Scientist: The target is a bacterial arsenate reductase, and the binder is a nanobody.

Target sequence: MPLTVTLYHNNRCSKSRAALSLLQVRGVKTKVVDYLHSPPSFDELQSIFEKLGAESPRVMMRVKDDLYCELGLDNPDLSNDDLLRAVAEHPKLLERPIVVSGDKAAIGRPLENIEALL

Starting nanobody: QVQLQESGGGLVQAGGSLRLSCAASGHISDFFDIGWFRQAPGKEREFVGAIYWRIDSPSYADSVKDRFTISRDNAKNTVYLEMNNLKPEDTAVYYCAAEPEDSDGDYDYYDYYYWGQGTQVTVSS

The two are predicted to dock like this:
Amino acid sequence: MPLTVTLYHNNRCSKSRAALSLLQVRGVKTKVVDYLHSPPSFDELQSIFEKLGAESPRVMMRVKDDLYCELGLDNPDLSNDDLLRAVAEHPKLLERPIVVSGDKAAIGRPLENIEALL
Amino acid sequence: QVQLQESGGGLVQAGGSLRLSCAASGHISDFFDIGWFRQAPGKEREFVGAIYWRIDSPSYADSVKDRFTISRDNAKNTVYLEMNNLKPEDTAVYYCAAEPEDSDGDYDYYDYYYWGQGTQVTVSS
Repeated sequence: MPLTVTLYHNNRCSKSRAALSLLQVRGVKTKVVDYLHSPPSFDELQSIFEKLGAESPRVMMRVKDDLYCELGLDNPDLSNDDLLRAVAEHPKLLERPIVVSGDKAAIGRPLENIEALL
Repeated sequence: QVQLQESGGGLVQAGGSLRLSCAASGHISDFFDIGWFRQAPGKEREFVGAIYWRIDSPSYADSVKDRFTISRDNAKNTVYLEMNNLKPEDTAVYYCAAEPEDSDGDYDYYDYYYWGQGTQVTVSS
């Protein structure tokens, strides 16, 4: 039975390209989402966050990006929903690559996190 | 520190082949991803292909897929770009670039930390 995963991808990002290459080498059927041009909705981001099993949406955010700082997203009083809405409004804030497989997700930093899902 | 030197460029007829080399100071196979980029006059630098330290399967731009092959020789700290069935549209300065596997990886192809000076490839019609 083929395993189909979803890859949130930016082809200009070397780490995202490495994840796509890994999935192709492993023969994994992959739905590629160009998240900058097809931005995930707030509900979609909540689903990813739940599947990551992390304590904060900050794990799925580019916290070193200038926009993250400009928007004041390091404020510890922000709720999880506040952070996820910021990503929905500003898709460039999404950390990449992210792979979703069934009820689990992984961020390919390092790439071994994706290997562990497969 | 990583220093990169491209070689192997030149003038070739359409349909011909060239092999470019990217020699690195340091052991590029352990922690560095290597990319090949090209820039034609008056155009933006564009991605050609990349090889990853964790994966033996390189990635390629659609325009060069099935014509170009990337390989590496870890003993020589060298990455190769085999270019076959060259077209005039492949005329450009070719650059190799390197970044640590754990780098942030920005939107911009400039997210590679180290760049070679480039080697000219000219394909005559």

Where is the site?

Colleague: It spans helices and loops around target residues 10 to 26, 62, 95 to 96 and 109 to 115. Numbering runs sequentially along each chain, without an antibody scheme. Every structure and outcome here is computed, not measured.

Scientist: Give me a call on binder Tyr52 to Leu with Tyr109 to Pro: keep, cut, or indifferent?

Colleague: Cut; predicted binding worsens. Tyr52 in CDR2 rests against target Arg17, Ala18 and Ser21, and Tyr109 in CDR3 against target Arg12. The variant has no reliable pose, and losing either ring could be responsible.

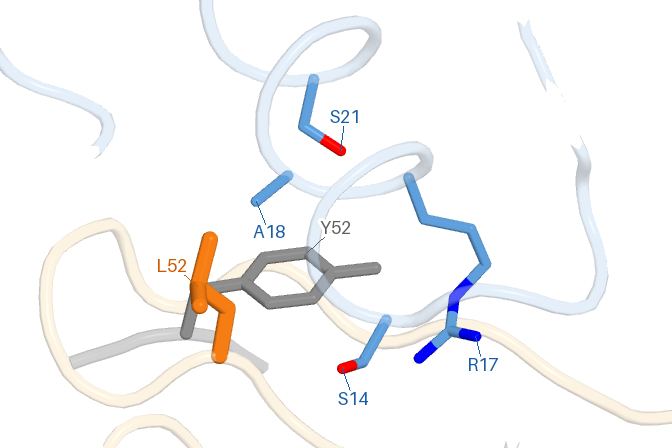
Tyr52 to Leu, old side chain gray and new orange, with target Ser14, Arg17, Ala18 and Ser21 in blue. Only one of the repeated predictions is pictured each time, with dashes for its possible hydrogen bonds; only those that persist from model to model count as bonds in the text.

Scientist: Does Ser103 to Asp favour or disfavour binding?

Colleague: It disfavours predicted binding. Ser103 in CDR3 only grazes target Lys15, and the variant cannot be placed confidently, so the contacts offer no explanation.

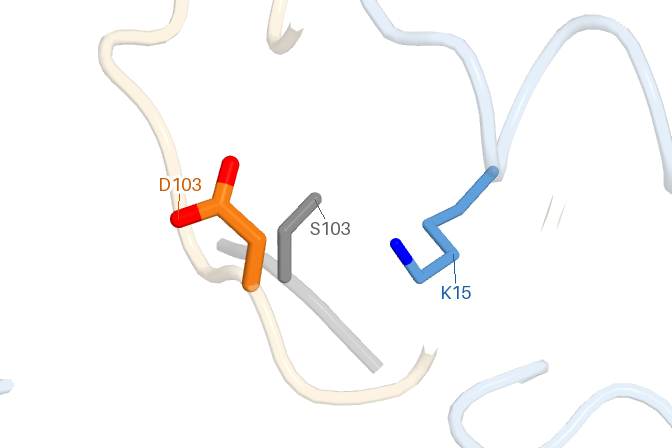
Ser103 to Asp, with target Lys15.

Scientist: Would Tyr52 to Lys, Arg54 to Tyr and Asp108 to Glu raise or lower binding?

Colleague: Lower it sharply, the predictions say, leaving no dependable pose. The replacements remove Tyr52's ring and CDR2 Arg54's salt bridge to target Glu112, and lengthen the CDR3 acid paired with target Arg12. Their effects cannot be separated.

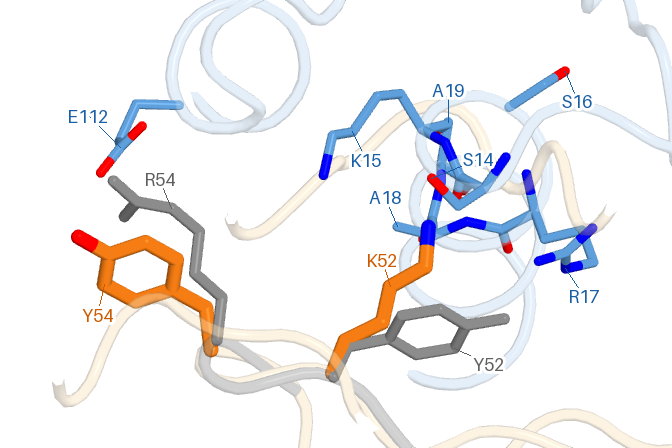
Tyr52 to Lys and Arg54 to Tyr, overlaid on the earlier pose, with target Ser14 through Ala19 and Glu112.

Scientist: Would Arg54 to Lys tighten or loosen the grip?

Colleague: Neither, as modelled. Lysine preserves the packing and salt bridge with target Glu112, suggesting either positive side chain serves. Binder Asp104 and Asp106 gain salt bridges, though Asp106 also nears the like-charged target Glu95. The starting design stays.

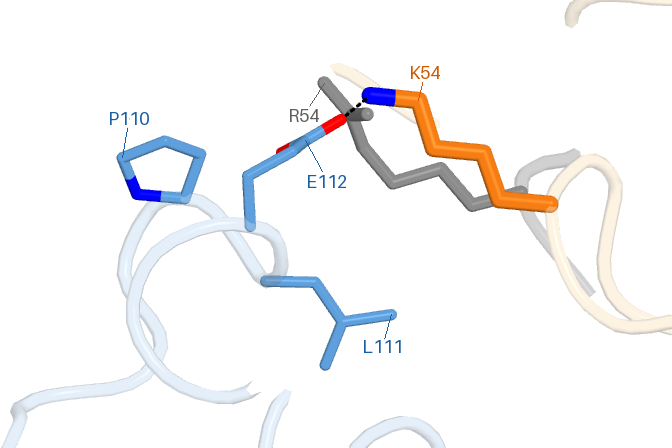
Arg54 to Lys, with target Pro110, Leu111 and Glu112.

Scientist: Your call on Ile55 to Leu?

Colleague: Keep; predicted binding improves, making this the best design so far. In CDR2, isoleucine touches target Ala18, Ser21, Leu22, Val25 and Leu111, whereas leucine settles on Leu22. Meanwhile, binder Asp33 gains a salt bridge to target Arg17, Ser57 hydrogen-bonds to target Ser21, and Tyr52 trades target Arg17 for Leu111. Branching farther from the backbone may let these neighbours fit better.

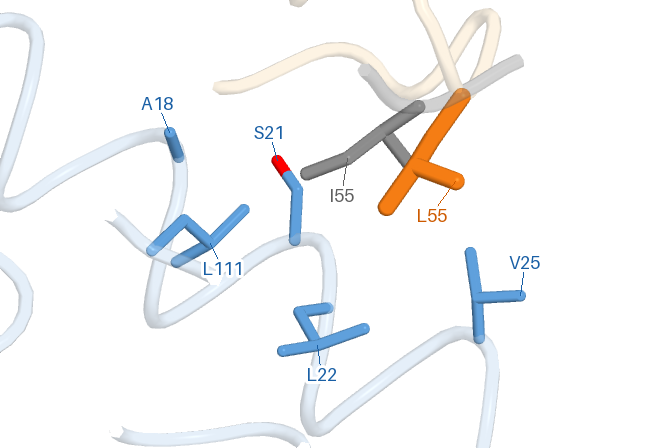
Ile55 to Leu, with target Ala18, Ser21, Leu22, Val25 and Leu111.

Scientist: Comment on Pro58 to Leu, Asp106 to Ala and Tyr107 to Phe together.

Colleague: They strongly disfavour predicted binding, and the pose becomes uncertain. Pro58 in CDR2 has no stable contact, and Tyr107 in CDR3 only brushes the target. Removing Asp106's salt bridge to target Arg96 is a plausible cause, but is not isolated.

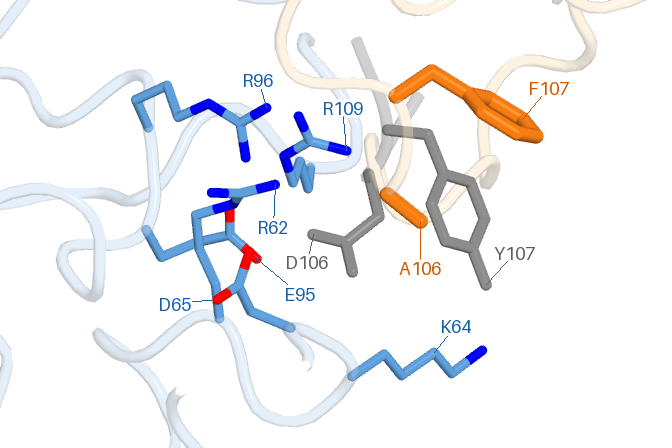
Asp106 to Ala and Tyr107 to Phe, with target residues including Arg62, Lys64, Glu95 and Arg96.

Scientist: Relative to the best design so far, would Pro58 to Ala raise or lower binding?

Colleague: It is expected to lower it. Alanine just reaches target Ser21, and the pose shifts. Some contacts form, but binder Ser59 leaves target Arg17, and Tyr60 loses a backbone hydrogen bond to target Asn11. Proline's rigidity may support those contacts in this design.

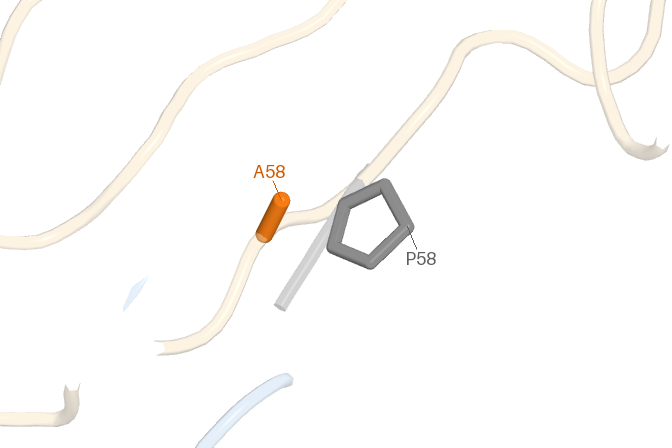
Pro58 to Ala, with no target residue close enough to draw.

Scientist: Would Leu55 to Ile, Ser59 to Lys and Glu99 to Pro tighten or loosen the grip?

Colleague: Loosen it greatly, by prediction, with no trustworthy pose. Besides undoing the leucine gain, they put a positive charge where CDR2 Ser59 meets target Arg17. They also remove CDR3 Glu99's hydrogen bond to target Ser14 and salt bridge to Lys15. Each could contribute.

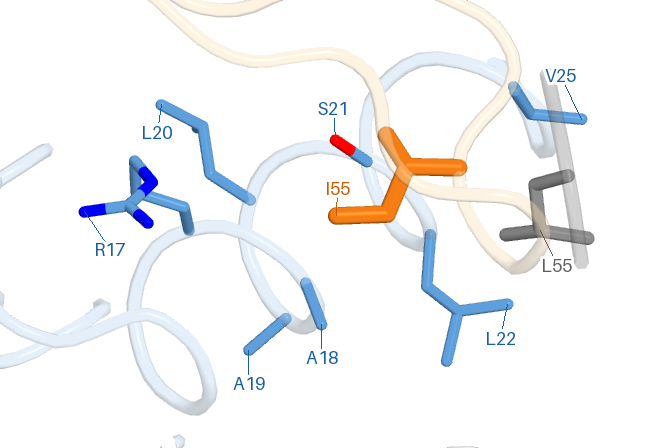
Leu55 to Ile, overlaid on the earlier pose, with target Arg17 through Leu22 and Val25.

Scientist: Asp33 to Gln: keep, cut, or indifferent?

Colleague: Indifferent; computed binding is about level, so Asp33 stays. This CDR1 position gives up its salt bridge to target Arg17 and skims Ser14. The pose shifts and other contacts break, but new backbone hydrogen bonds to target Lys15 and Arg109 may compensate.

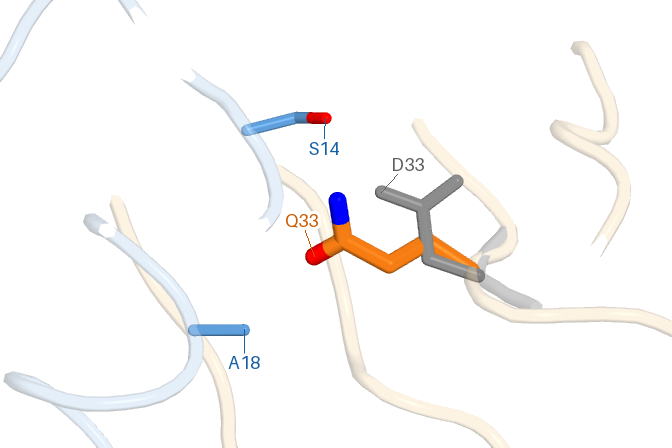
Asp33 to Gln, the old binder overlaid on the new pose, with target Ser14 and Ala18.

Scientist: Do Asp30 to Ser, Ser57 to Val and Asp111 to Gln favour or disfavour binding?

Colleague: They favour predicted binding, and all carry forward. In CDR2, Val57 exchanges serine's hydrogen bond to target Ser21 for packing against Ser21 and Leu22, plausibly suiting this partly hydrophobic helix face. Binder positions 30 in CDR1 and 111 in CDR3 lack steady contacts before and after, but valine cannot be credited alone.

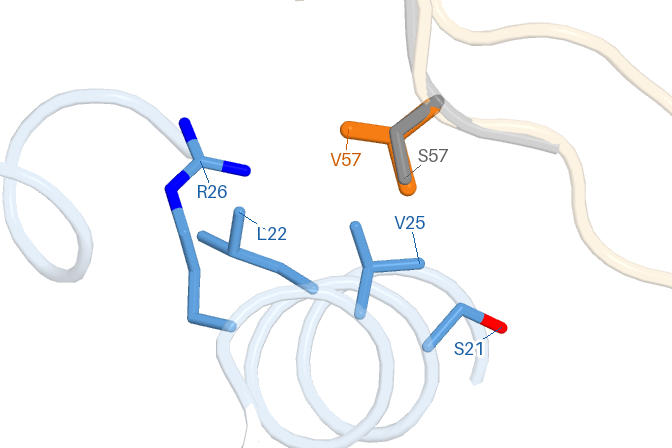
Ser57 to Val, the old binder overlaid on the new pose, with target Ser21, Leu22, Val25 and Arg26.

Scientist: Would Asp104 to Ser with Asp108 to Glu raise or lower binding?

Colleague: Lower it substantially, as computed. In CDR3, Ser104 retains a backbone hydrogen bond to target Arg109 but loses the one to Arg96, along with salt bridges to Arg62 and Arg96. Glu108 still pairs with target Arg12. That suggests the charge at 104 matters, even though binder Asp106 picks up both bridges, but neither replacement is isolated.

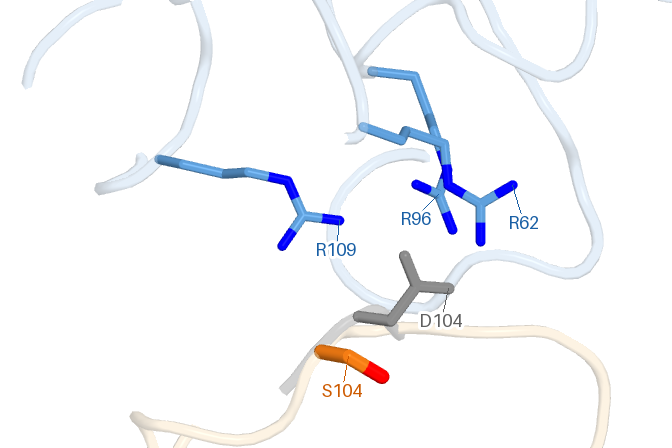
Asp104 to Ser, with target Arg62, Arg96 and Arg109.

Scientist: Would Phe32 to Leu tighten or loosen the grip?

Colleague: Loosen it greatly, in the model. Phe32 in CDR1 lies against target Ser14, Lys15 and Ala18, and leucine no longer reaches Ala18. The broad ring probably covers this helix better.

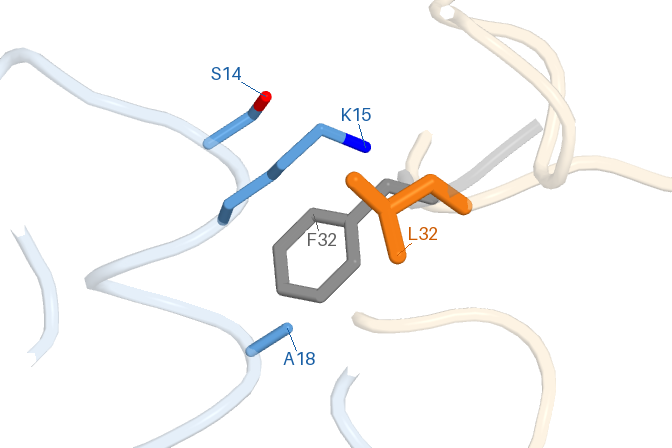
Phe32 to Leu, the old binder overlaid on the new pose, with target Ser14, Lys15 and Ala18.

Scientist: Give me a call on Gly105 to Pro.

Colleague: Cut; predicted binding worsens. Gly105 in CDR3 hydrogen-bonds to target Ser14, backbone to backbone. Proline loses that bond and merely grazes target Arg62, while binder Asp104 loses its backbone bond to target Arg109. Proline's rigidity and missing amide hydrogen may both matter.

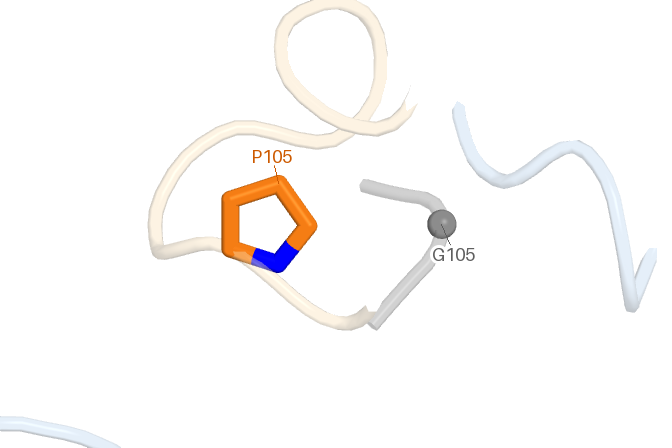
Gly105 to Pro, the old binder overlaid on the new pose, with no target residue close enough to draw.

Scientist: Comment on Tyr52 to Ser, Ser59 to Thr and Tyr109 to Arg.

Colleague: They strongly disfavour modelled binding. Ser52 gives up tyrosine's packing against target Ala18 and Leu111, and position 109 loses a faint contact with target Arg62. Position 59 goes from brushing target Ser21 to resting against Arg17. The missing ring at 52 is a likely contributor, though unproven.

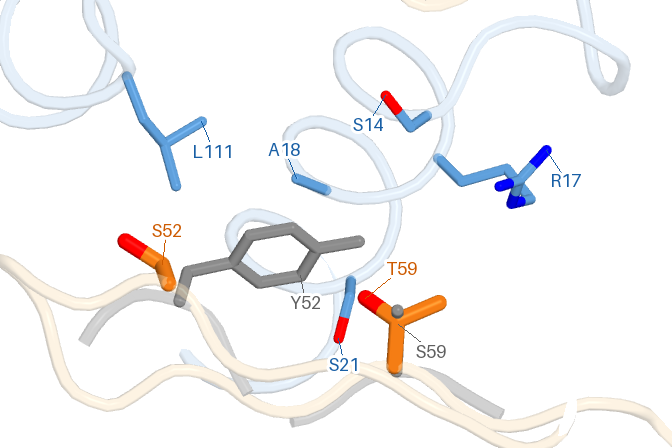
Ser59 to Thr and Tyr52 to Ser, with target Ser14, Arg17, Ala18, Ser21 and Leu111.

Scientist: Would Pro58 to Ala with Tyr113 to Lys raise or lower binding?

Colleague: Raise it, by prediction, and both carry forward. Position 58 still skims target Ser21, while 113 in CDR3 loses a slight contact with target Ser14. Binder Asp106 and Asp108 gain salt bridges to target Arg62 and Arg17 respectively, perhaps outweighing Glu99's lost bridge to target Lys15. Since Ala58 alone hurts an earlier design, the benefit may depend on Lys113 or the intervening replacements.

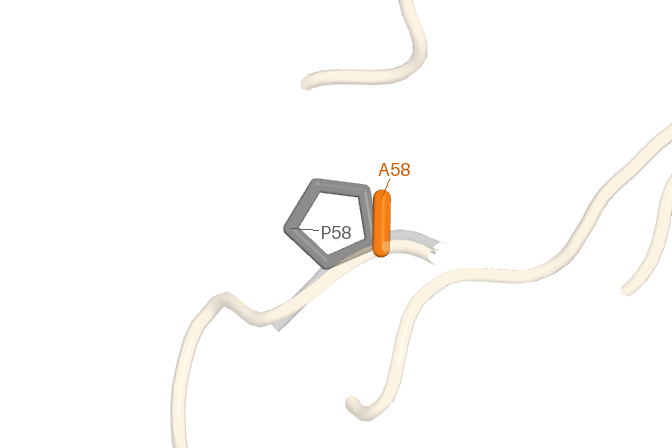
Pro58 to Ala, with no target residue near enough to show.

Scientist: Would Phe32 to Leu with Gly105 to Asn tighten or loosen the grip?

Colleague: The predicted grip is far looser, and the pose shifts. Leu32 keeps target Lys15 but loses Ala18 and Leu111. Asn105 swaps glycine's backbone bond with target Ser14 for one to Arg109. Leu32 is costly by itself, so asparagine's share is unclear.

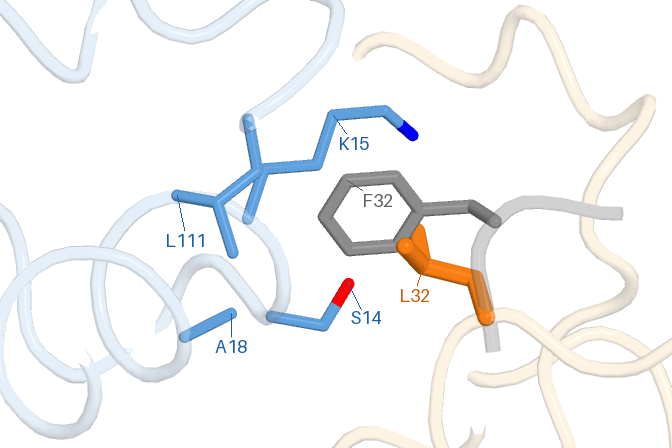
Phe32 to Leu, with target Ser14, Lys15, Ala18 and Leu111.

Scientist: Which design is best overall?

Colleague: The one carrying Asp30 to Ser, Ile55 to Leu, Ser57 to Val, Pro58 to Ala, Asp111 to Gln and Tyr113 to Lys. It has a confidently modelled interface and is predicted to bind far better than the start.

Final sequence: QVQLQESGGGLVQAGGSLRLSCAASGHISSFFDIGWFRQAPGKEREFVGAIYWRLDVASYADSVKDRFTISRDNAKNTVYLEMNNLKPEDTAVYYCAAEPEDSDGDYDYYQYKYWGQGTQVTVSS

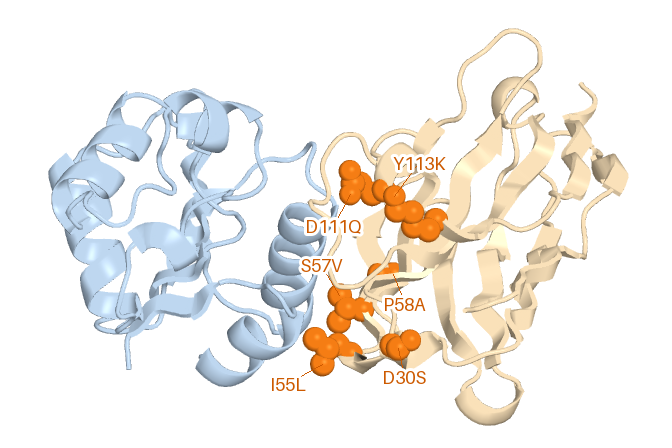
The final complex, target pale blue and binder pale orange, with side chains that differ from the start as orange spheres.

Scientist: What does this target want from a binder?

Colleague: The predictions favour hydrophobic cover on its helices: aromatic binder Phe32 and Tyr52 over target Ala18 and Leu111, and aliphatic Leu55 and Val57 against target Leu22. Either arginine or lysine at binder position 54 pairs with target Glu112.

In CDR3 they favour acids facing arginines: Asp104 to target Arg62 and Arg96, Asp106 to target Arg62, and Asp108 to target Arg17. Binder Glu99 and Gly105 add hydrogen bonds to target Ser14.

Single replacements argue against binder Leu32, Asp103 and Pro105. Combined replacements suggest, less firmly, avoiding the loss of Tyr52's ring or of the acids at 99, 104 and 106.